The target is a probable dihydroxyacetone kinase regulator from Eubacteriales.

Target sequence: MYHIKSDKRSQTSAKLICDAMLRCLDEKPFSEITIVDLQKESTVGRSTFYRLFDRTEDVLEYLYEQRIQEIYNGYHLLSEDKRPSFTLYILNDLYANSSVLEVLIRNNLIRPMQKVHNKYIPVYIREELGNDNFLSITEDYACSLFSSLVAGIISVWIHHDKRETPTELYHLLRTYLHTLARIS

Starting binder: DDREEIKELAAEAQRRLEDGTLTPPKALEVALSIIFALFFVPGLDDEDKRLLREARRAVREADR

Predicted structure:
Amino acid sequence: MYHIKSDKRSQTSAKLICDAMLRCLDEKPFSEITIVDLQKESTVGRSTFYRLFDRTEDVLEYLYEQRIQEIYNGYHLLSEDKRPSFTLYILNDLYANSSVLEVLIRNNLIRPMQKVHNKYIPVYIREELGNDNFLSITEDYACSLFSSLVAGIISVWIHHDKRETPTELYHLLRTYLHTLARIS
Amino acid sequence: DDREEIKELAAEAQRRLEDGTLTPPKALEVALSIIFALFFVPGLDDEDKRLLREARRAVREADR
């Protein structure tokens, strides 16, 4: 897991490591990228790396979280009358740029992807409802189930090389979620 | 508008859960419907709206 503090020095070092990861990924598969490679590419030392991250896959988790954060913030900068559904907005954005997500999925790194989804799904729900205590007894089960379905569908989509358009995937996701809601 | 309907349903479900008239299994069903609708609003289709109507009925009939 990554443990990056909000101070400017930590954020600057994390950015250097992330940029180094992206450059390394242009040259070789994630499975061949080492902390030594990241040190060379970023000029950030080993001790600084371990203050921010535990392992190389945590760098990917952080990159993906930054991507999701950017999407979330961009959505809320749109005026309300121009906002599509949040799901369709995300799918369109990922369709245009899914490089980090592709690395996660193709390397079978599902846990980092799910951790990011589990973090942001409750945030979105609470903000949209204006309620930090939405059905508190059942929220964990409902959010976890939804997060798992989303992760599964996105994984298949990436393995299909994004064969389905965002609109097609959006309607497919609605169908599966409606079916699940009816069963329960 | 659809967002306001979803927020209203969530608030009513919360009140009924807190006063004990909505059971936890029913609350889970309602929660799933609300969560799914939030990810597709605006532009809910007929199936989305049917799920919300079913959830609203469940909340209003909790002690039946």

All structures and binding outcomes here are computed predictions, not measurements.

What does Phe39Tyr do in step 1? The binder's Phe39, in helix 2, nestles among the target's Phe86, Ile121, Tyr124, Ile125 and Phe146, while its backbone hydrogen-bonds to Thr87.

Result: Predicted affinity decreases. Tyrosine keeps the backbone bonds but loses Ile121, probably because its hydroxyl suits this greasy pocket poorly. The starting design remains the current lead, and stays so until a variant beats it.

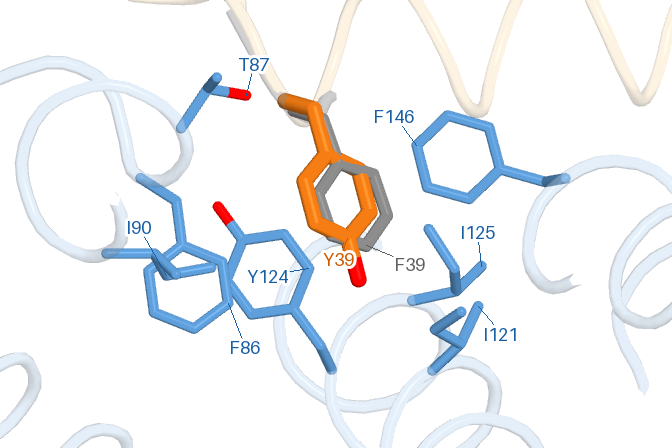
Phe39Tyr near the target's Phe86, Ile121 and Phe146, with the old side chain gray, the new one orange and target residues blue. These views use one predicted model apiece and draw its polar contacts as dashes; some don't hold up in repeat predictions, and the text doesn't count them.

How do Leu28Phe and Leu51Phe fare in step 2? Leu28, in helix 2, touches the target's Thr138, Tyr141 and Ala142. Leu51, in helix 3, touches its His178 and Ala181.

Result: Predicted affinity holds steady. Phe28 meets the same partners and Phe51 keeps only Ala181, so the rings seem to add bulk without useful contact.

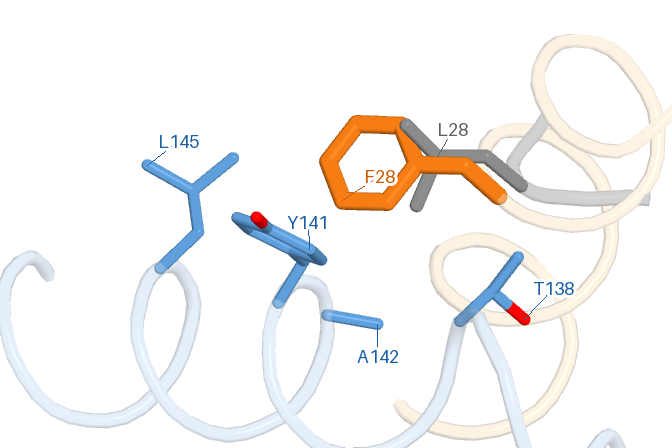
Leu28Phe beside the target's Thr138, Tyr141, Ala142 and Leu145.

What about Lys7Arg and Gln14Arg, both in helix 1, in step 3? Lys7 leans on the target's Leu129, and Gln14 hydrogen-bonds to the target backbone at Asn133 and Leu135.

Result: Predicted affinity is about the same. Arg7 forms a salt bridge with the target's Glu128, and Arg14 bonds to the backbone of its Asp132. Nearby contacts reshuffle, with gains apparently offsetting losses.

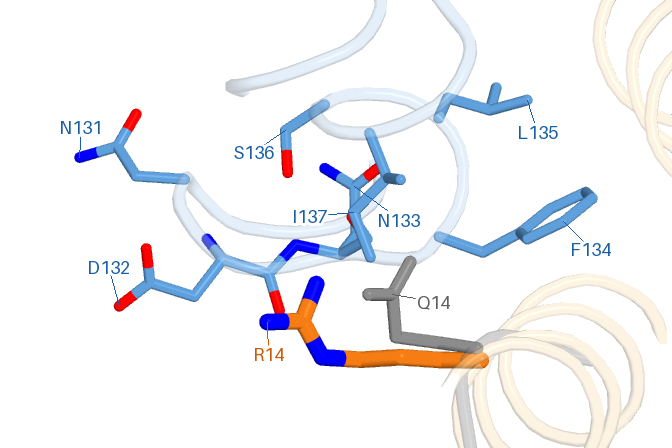
Gln14Arg beside the target loop containing Asp132, Asn133 and Phe134.

What follows from Asp45Leu in step 4? Asp45, in the binder loop after helix 2, makes a salt bridge with the target's Arg174.

Result: There is little change in predicted affinity. Leucine still touches Arg174 but cannot pair with its charge, suggesting that this salt bridge is dispensable.

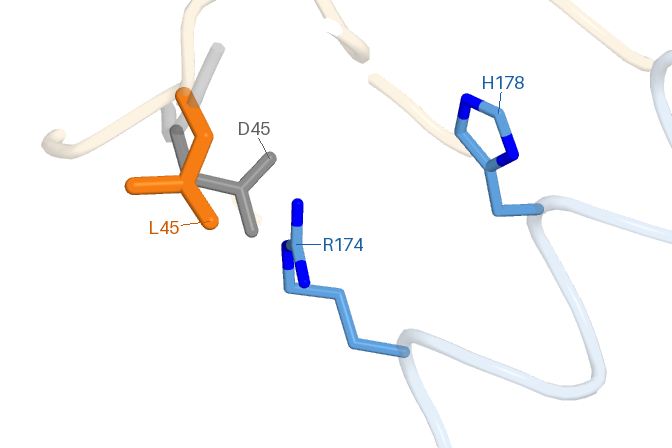
Asp45Leu with the target's Arg174 and His178.

How does Phe40Glu play out in step 5? Phe40, at the end of helix 2, sits against the target's Thr87, Tyr170, Leu173, Arg174 and Leu177.

Result: Predicted affinity decreases sharply, and the binder can no longer be placed reliably. Even with Arg174 nearby, burying a negative charge among leucines is probably costly.

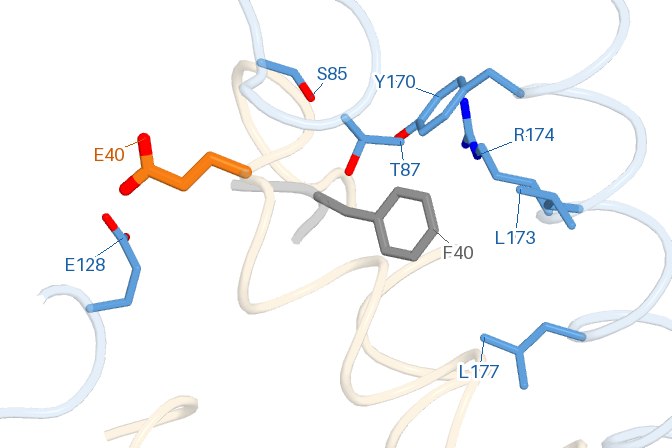
Phe40Glu with the target's Tyr170, Leu173, Arg174 and Leu177.

What happens with Phe40Ala and Glu47Leu in step 6? Phe40 occupies the pocket just described, and Glu47, in helix 3, rests against the target's His178.

Result: Predicted affinity stays roughly level. Ala40 only grazes the target, Leu47 keeps His178, and the backbone of the binder's Phe36 gains a hydrogen bond to Arg174. The pocket may tolerate a vacancy better than a charge, though Leu47 could be masking a loss.

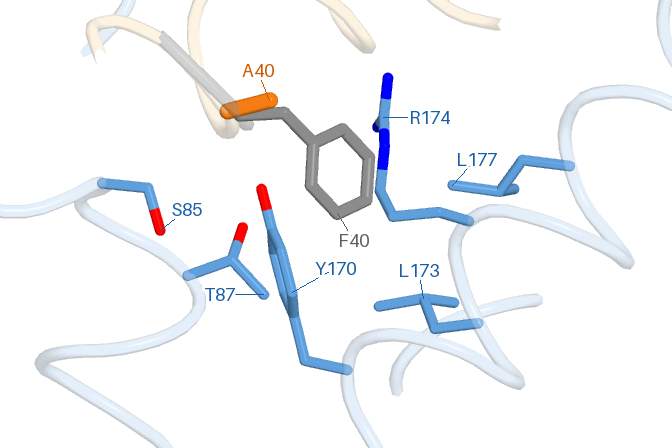
Phe40Ala with the target's Ser85, Tyr170 and Arg174.

Where do Arg3Asn and Pro24Asn take the design in step 7? Arg3, in helix 1, hydrogen-bonds to the target's Tyr75 and forms a salt bridge with its Glu128. Pro24, in helix 2, just brushes the target's Thr138.

Result: A large decrease in predicted affinity leaves no dependable binding arrangement. Asparagine is short and neutral, so it cannot replace the salt bridge, but losing proline might also disturb helix 2.

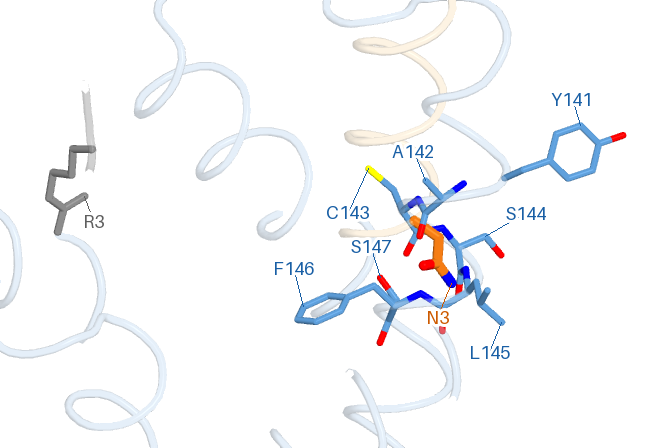
Arg3Asn, with the variant overlaid on the earlier pose and the target's Tyr141 through Ser147 drawn.

And if Arg3Asn comes with Leu51Gln, as in step 8? Arg3 again gives up its hold on the target's Tyr75 and Glu128, while Leu51 starts out against its His178 and Ala181.

Result: Predicted affinity again decreases steeply, and the binder's position is uncertain. The shared Arg3Asn is the natural suspect, but it is never tested alone, and a polar Gln51 could carry its own cost.

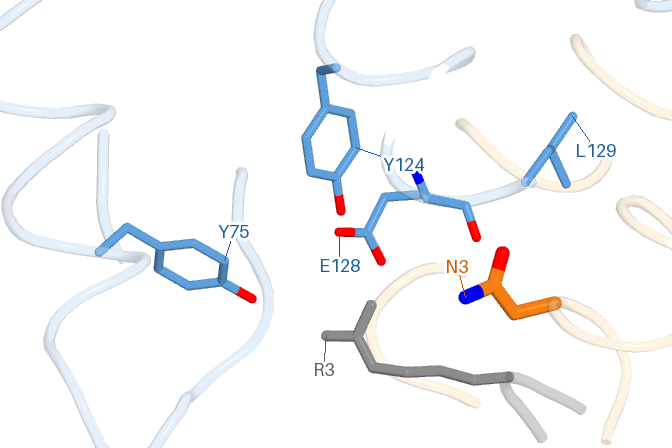
Arg3Asn, overlaid on the earlier pose, with the target's Tyr75 and Glu128.

What does Phe39Trp bring in step 9? Phe39 lies in the target pocket lined by Phe86, Ile121, Tyr124, Ile125 and Phe146.

Result: Predicted affinity decreases. Tryptophan reaches the target's Ile90 but loses Ile121, Tyr124 and Ile125. Both larger rings have now fallen short, suggesting a pocket sized for phenylalanine.

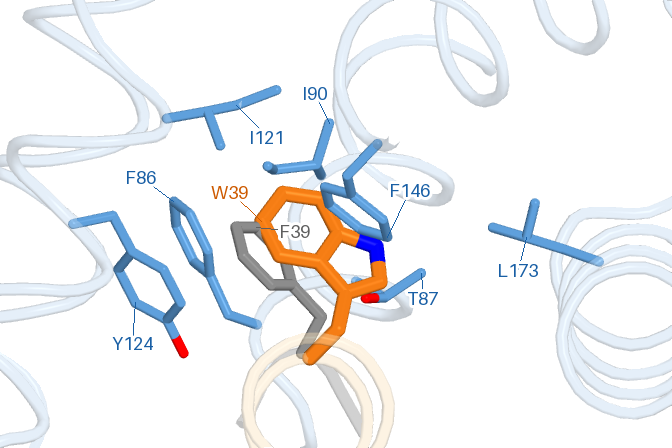
Phe39Trp with the target's Phe86, Ile90, Ile121 and Tyr124.

What is the effect of Arg50Tyr in step 10? Arg50, in helix 3, sits close to another positive charge, the target's Arg182.

Result: Predicted affinity is essentially unchanged. Tyrosine lies against Arg182 and removes the like-charge pairing, which water may already have been screening.

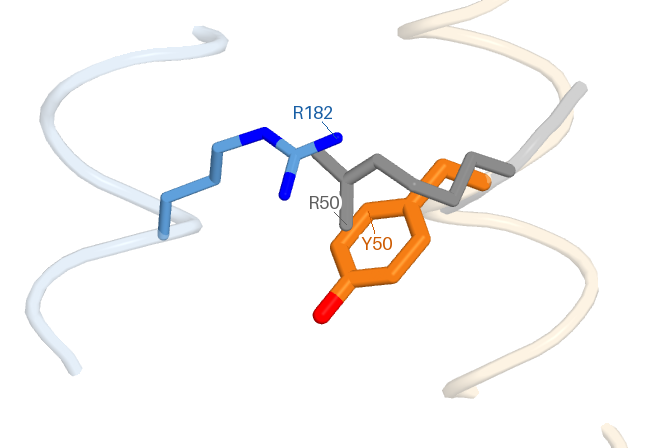
Arg50Tyr beside the target's Arg182.

How does Phe40Tyr do in step 11? The Phe40 ring contacts the target's Tyr170, Leu173 and Leu177, among others, and the mutation adds just a hydroxyl.

Result: The decrease in predicted affinity is large, and no trustworthy arrangement emerges. Together with the glutamate and alanine variants, this suggests that the pocket rejects polar groups more than it demands a ring.

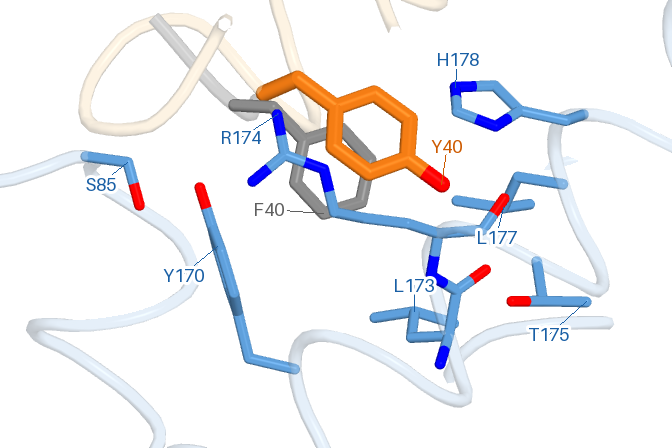
Phe40Tyr, overlaid on the earlier pose, with the target's Tyr170, Leu173 and Leu177.

What comes of Asp45Tyr and Glu47Gln in step 12? Asp45 pairs with the target's Arg174, and Glu47 touches its His178.

Result: Predicted affinity decreases. Tyr45 contacts the target's His171 and Arg174, and position 47 gains a backbone hydrogen bond with His178. These contacts do not explain the decline, and the salt bridge was also lost in step 4 without apparent cost.

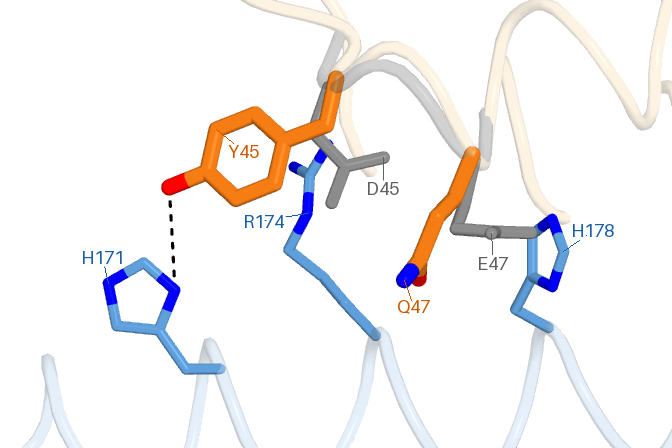
Asp45Tyr and Glu47Gln with the target's His171, Arg174 and His178.

What do Glu29Arg and Phe36Tyr, both in helix 2, do in step 13? Glu29 touches the target's Ser184, and Phe36 lies against its Phe146, Leu177 and Ala181.

Result: Predicted affinity increases greatly, and this variant becomes the current lead. Tyr36 hydrogen-bonds to the target's Arg174 and lies along Leu177 and His178. Arg29 keeps Ser184, and the binder's Leu32 gains the target's Leu180 and Ala181. This hydroxyl finds a polar partner, which plausibly helps, but the credit cannot be divided between the mutations. Both carry forward.

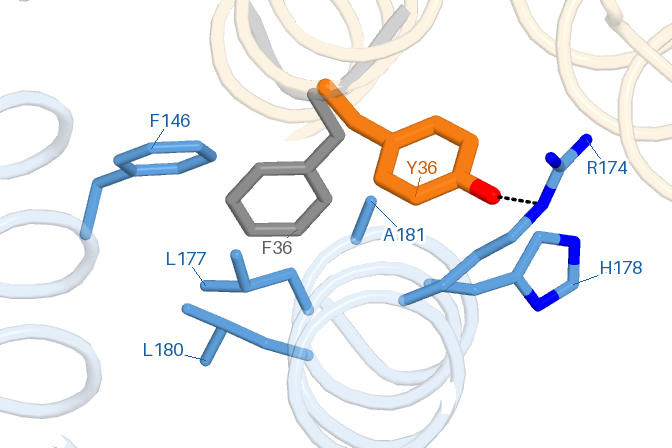
Phe36Tyr with the target's Arg174, Leu177 and His178.

How does the current lead respond to Val41Ser in step 14? Val41, in the loop after helix 2, only skims the target's Pro84, Ser85 and Phe86.

Result: Predicted affinity decreases. Serine skims the same residues, so the contacts offer no explanation. Valine may help hold the binder's own loop in shape.

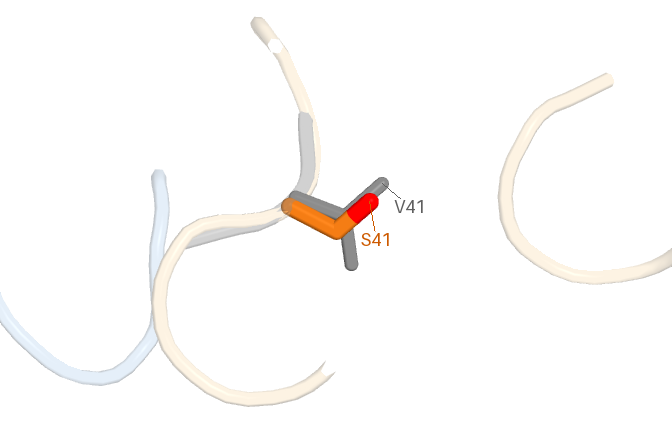
Val41Ser, with no target residue near enough to draw.

What about Leu28Met and Phe40Met in step 15? In the current lead, Leu28 touches the target's Tyr141 and Ala142, while Phe40 still reaches its Leu173 and Leu177.

Result: The pair decreases predicted affinity. Met28 adds the target's Leu145, but Met40 loses both Leu173 and Leu177. Since the alanine variant shed those leucines at no net cost, that loss is an uncertain explanation, and either mutation could be responsible.

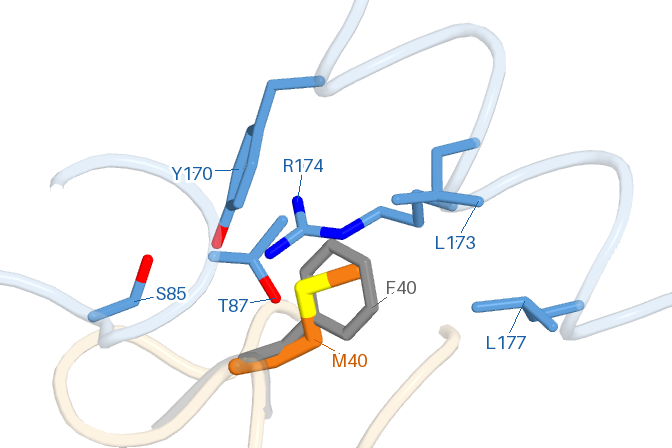
Phe40Met with the target's Thr87, Tyr170, Leu173 and Leu177.

What does Leu38Ile change in step 16? Leu38, in helix 2, contacts the target's Ile125, Glu128 and Leu129 and makes a backbone hydrogen bond with its Tyr124.

Result: Predicted affinity decreases. Isoleucine touches Tyr124 but loses the hydrogen bond and the Ile125 contact. Its branch near the backbone probably fits this helical site less well.

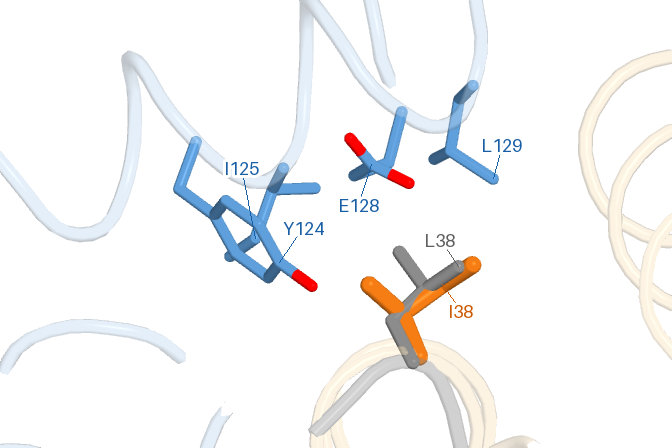
Leu38Ile with the target's Tyr124, Ile125, Glu128 and Leu129.

How does Asp48Thr fare in step 17? Asp48, in helix 3, forms a salt bridge with the target's Arg174.

Result: There is a decrease in predicted affinity. Threonine scarcely reaches Arg174 or His178. The lost charge pair is a likely cause, and threonine is also a modest helix former.

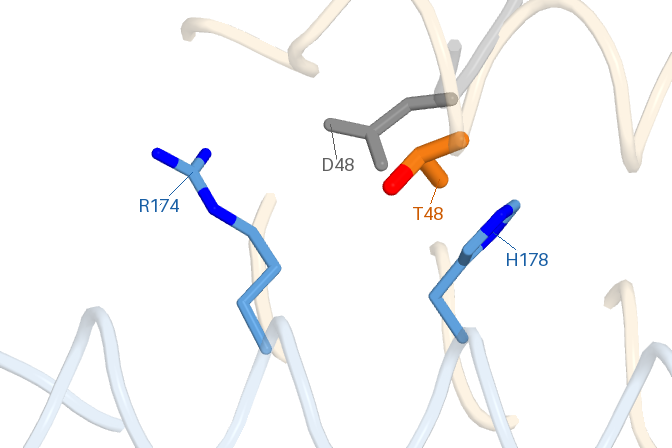
Asp48Thr with the target's Arg174 and His178.

What happens with Glu18Arg in step 18? Glu18, in helix 1, makes only glancing contact with the target's Asn133.

Result: Predicted affinity increases, making this the current lead. Arg18 has no lasting target contact, but the binder shifts position. Its Asp2 now forms a salt bridge with the target's Arg174, and its Glu5 hydrogen-bonds to His178, while Arg3 lets go of Glu128. The benefit seems indirect, and the contacts do not show why the charge reversal prompts the move.

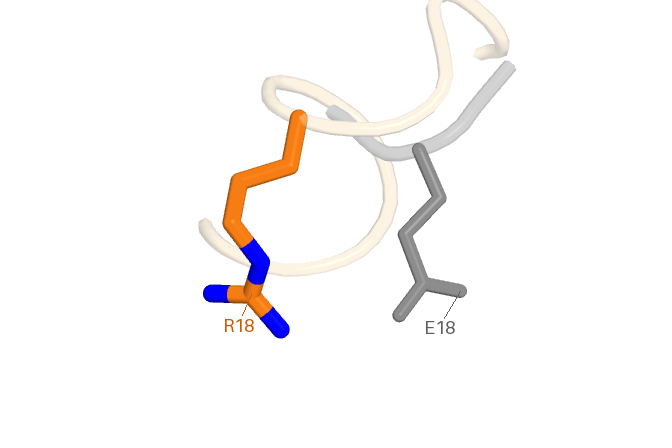
Glu18Arg, with the old binder overlaid on the new pose and no target residue near enough to draw.

The best design overall carries Glu18Arg, Glu29Arg and Phe36Tyr. Its predicted affinity is far above the starting design's, and its interface is modelled with confidence.

Final binder: DDREEIKELAAEAQRRLRDGTLTPPKALRVALSIIYALFFVPGLDDEDKRLLREARRAVREADR

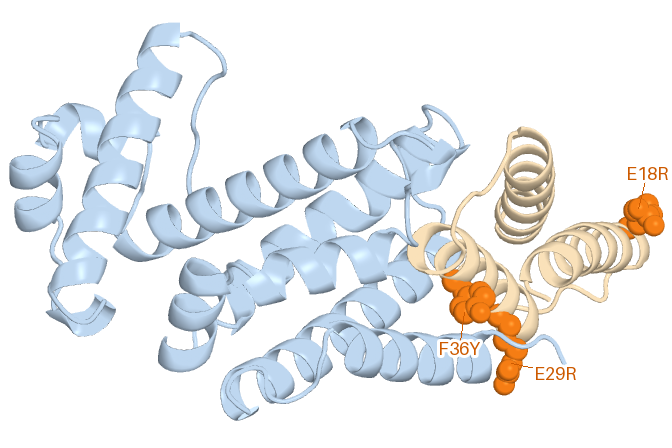
The final complex, with the target pale blue, the binder pale orange and the mutated side chains as orange spheres.

So what does this target want? The predictions favor a largely hydrophobic helix 2 at the center of the interface. Binder positions 28, 32 and 35 offer aliphatic side chains around the target's Ala142, and leucine is preferred to isoleucine at 38. Phenylalanine is the best residue tried at 39 and a sound choice at 40. Tyr36, beside the target's Arg174, and Arg29, near the end of the target chain, are favored as a pair.

Around that core, the predictions favor complementary charges, with partners that depend on the pose. In the final model, which comes with Arg18, the binder's Asp2 meets the target's Arg174. Helix 3 has moved across, pairing Lys49 with the target's Glu128, Arg56 with its Glu139, and Arg60 with its Asp132 and Glu139, though no mutation tests these bridges.

The predictions argue against larger rings at 39, glutamate or tyrosine at 40, and serine at 41. In the earlier pose, they also disfavor threonine at 48 and both pairs containing Arg3Asn. Above all, they favor keeping polar groups out of the greasy pockets and placing them where the target offers a partner.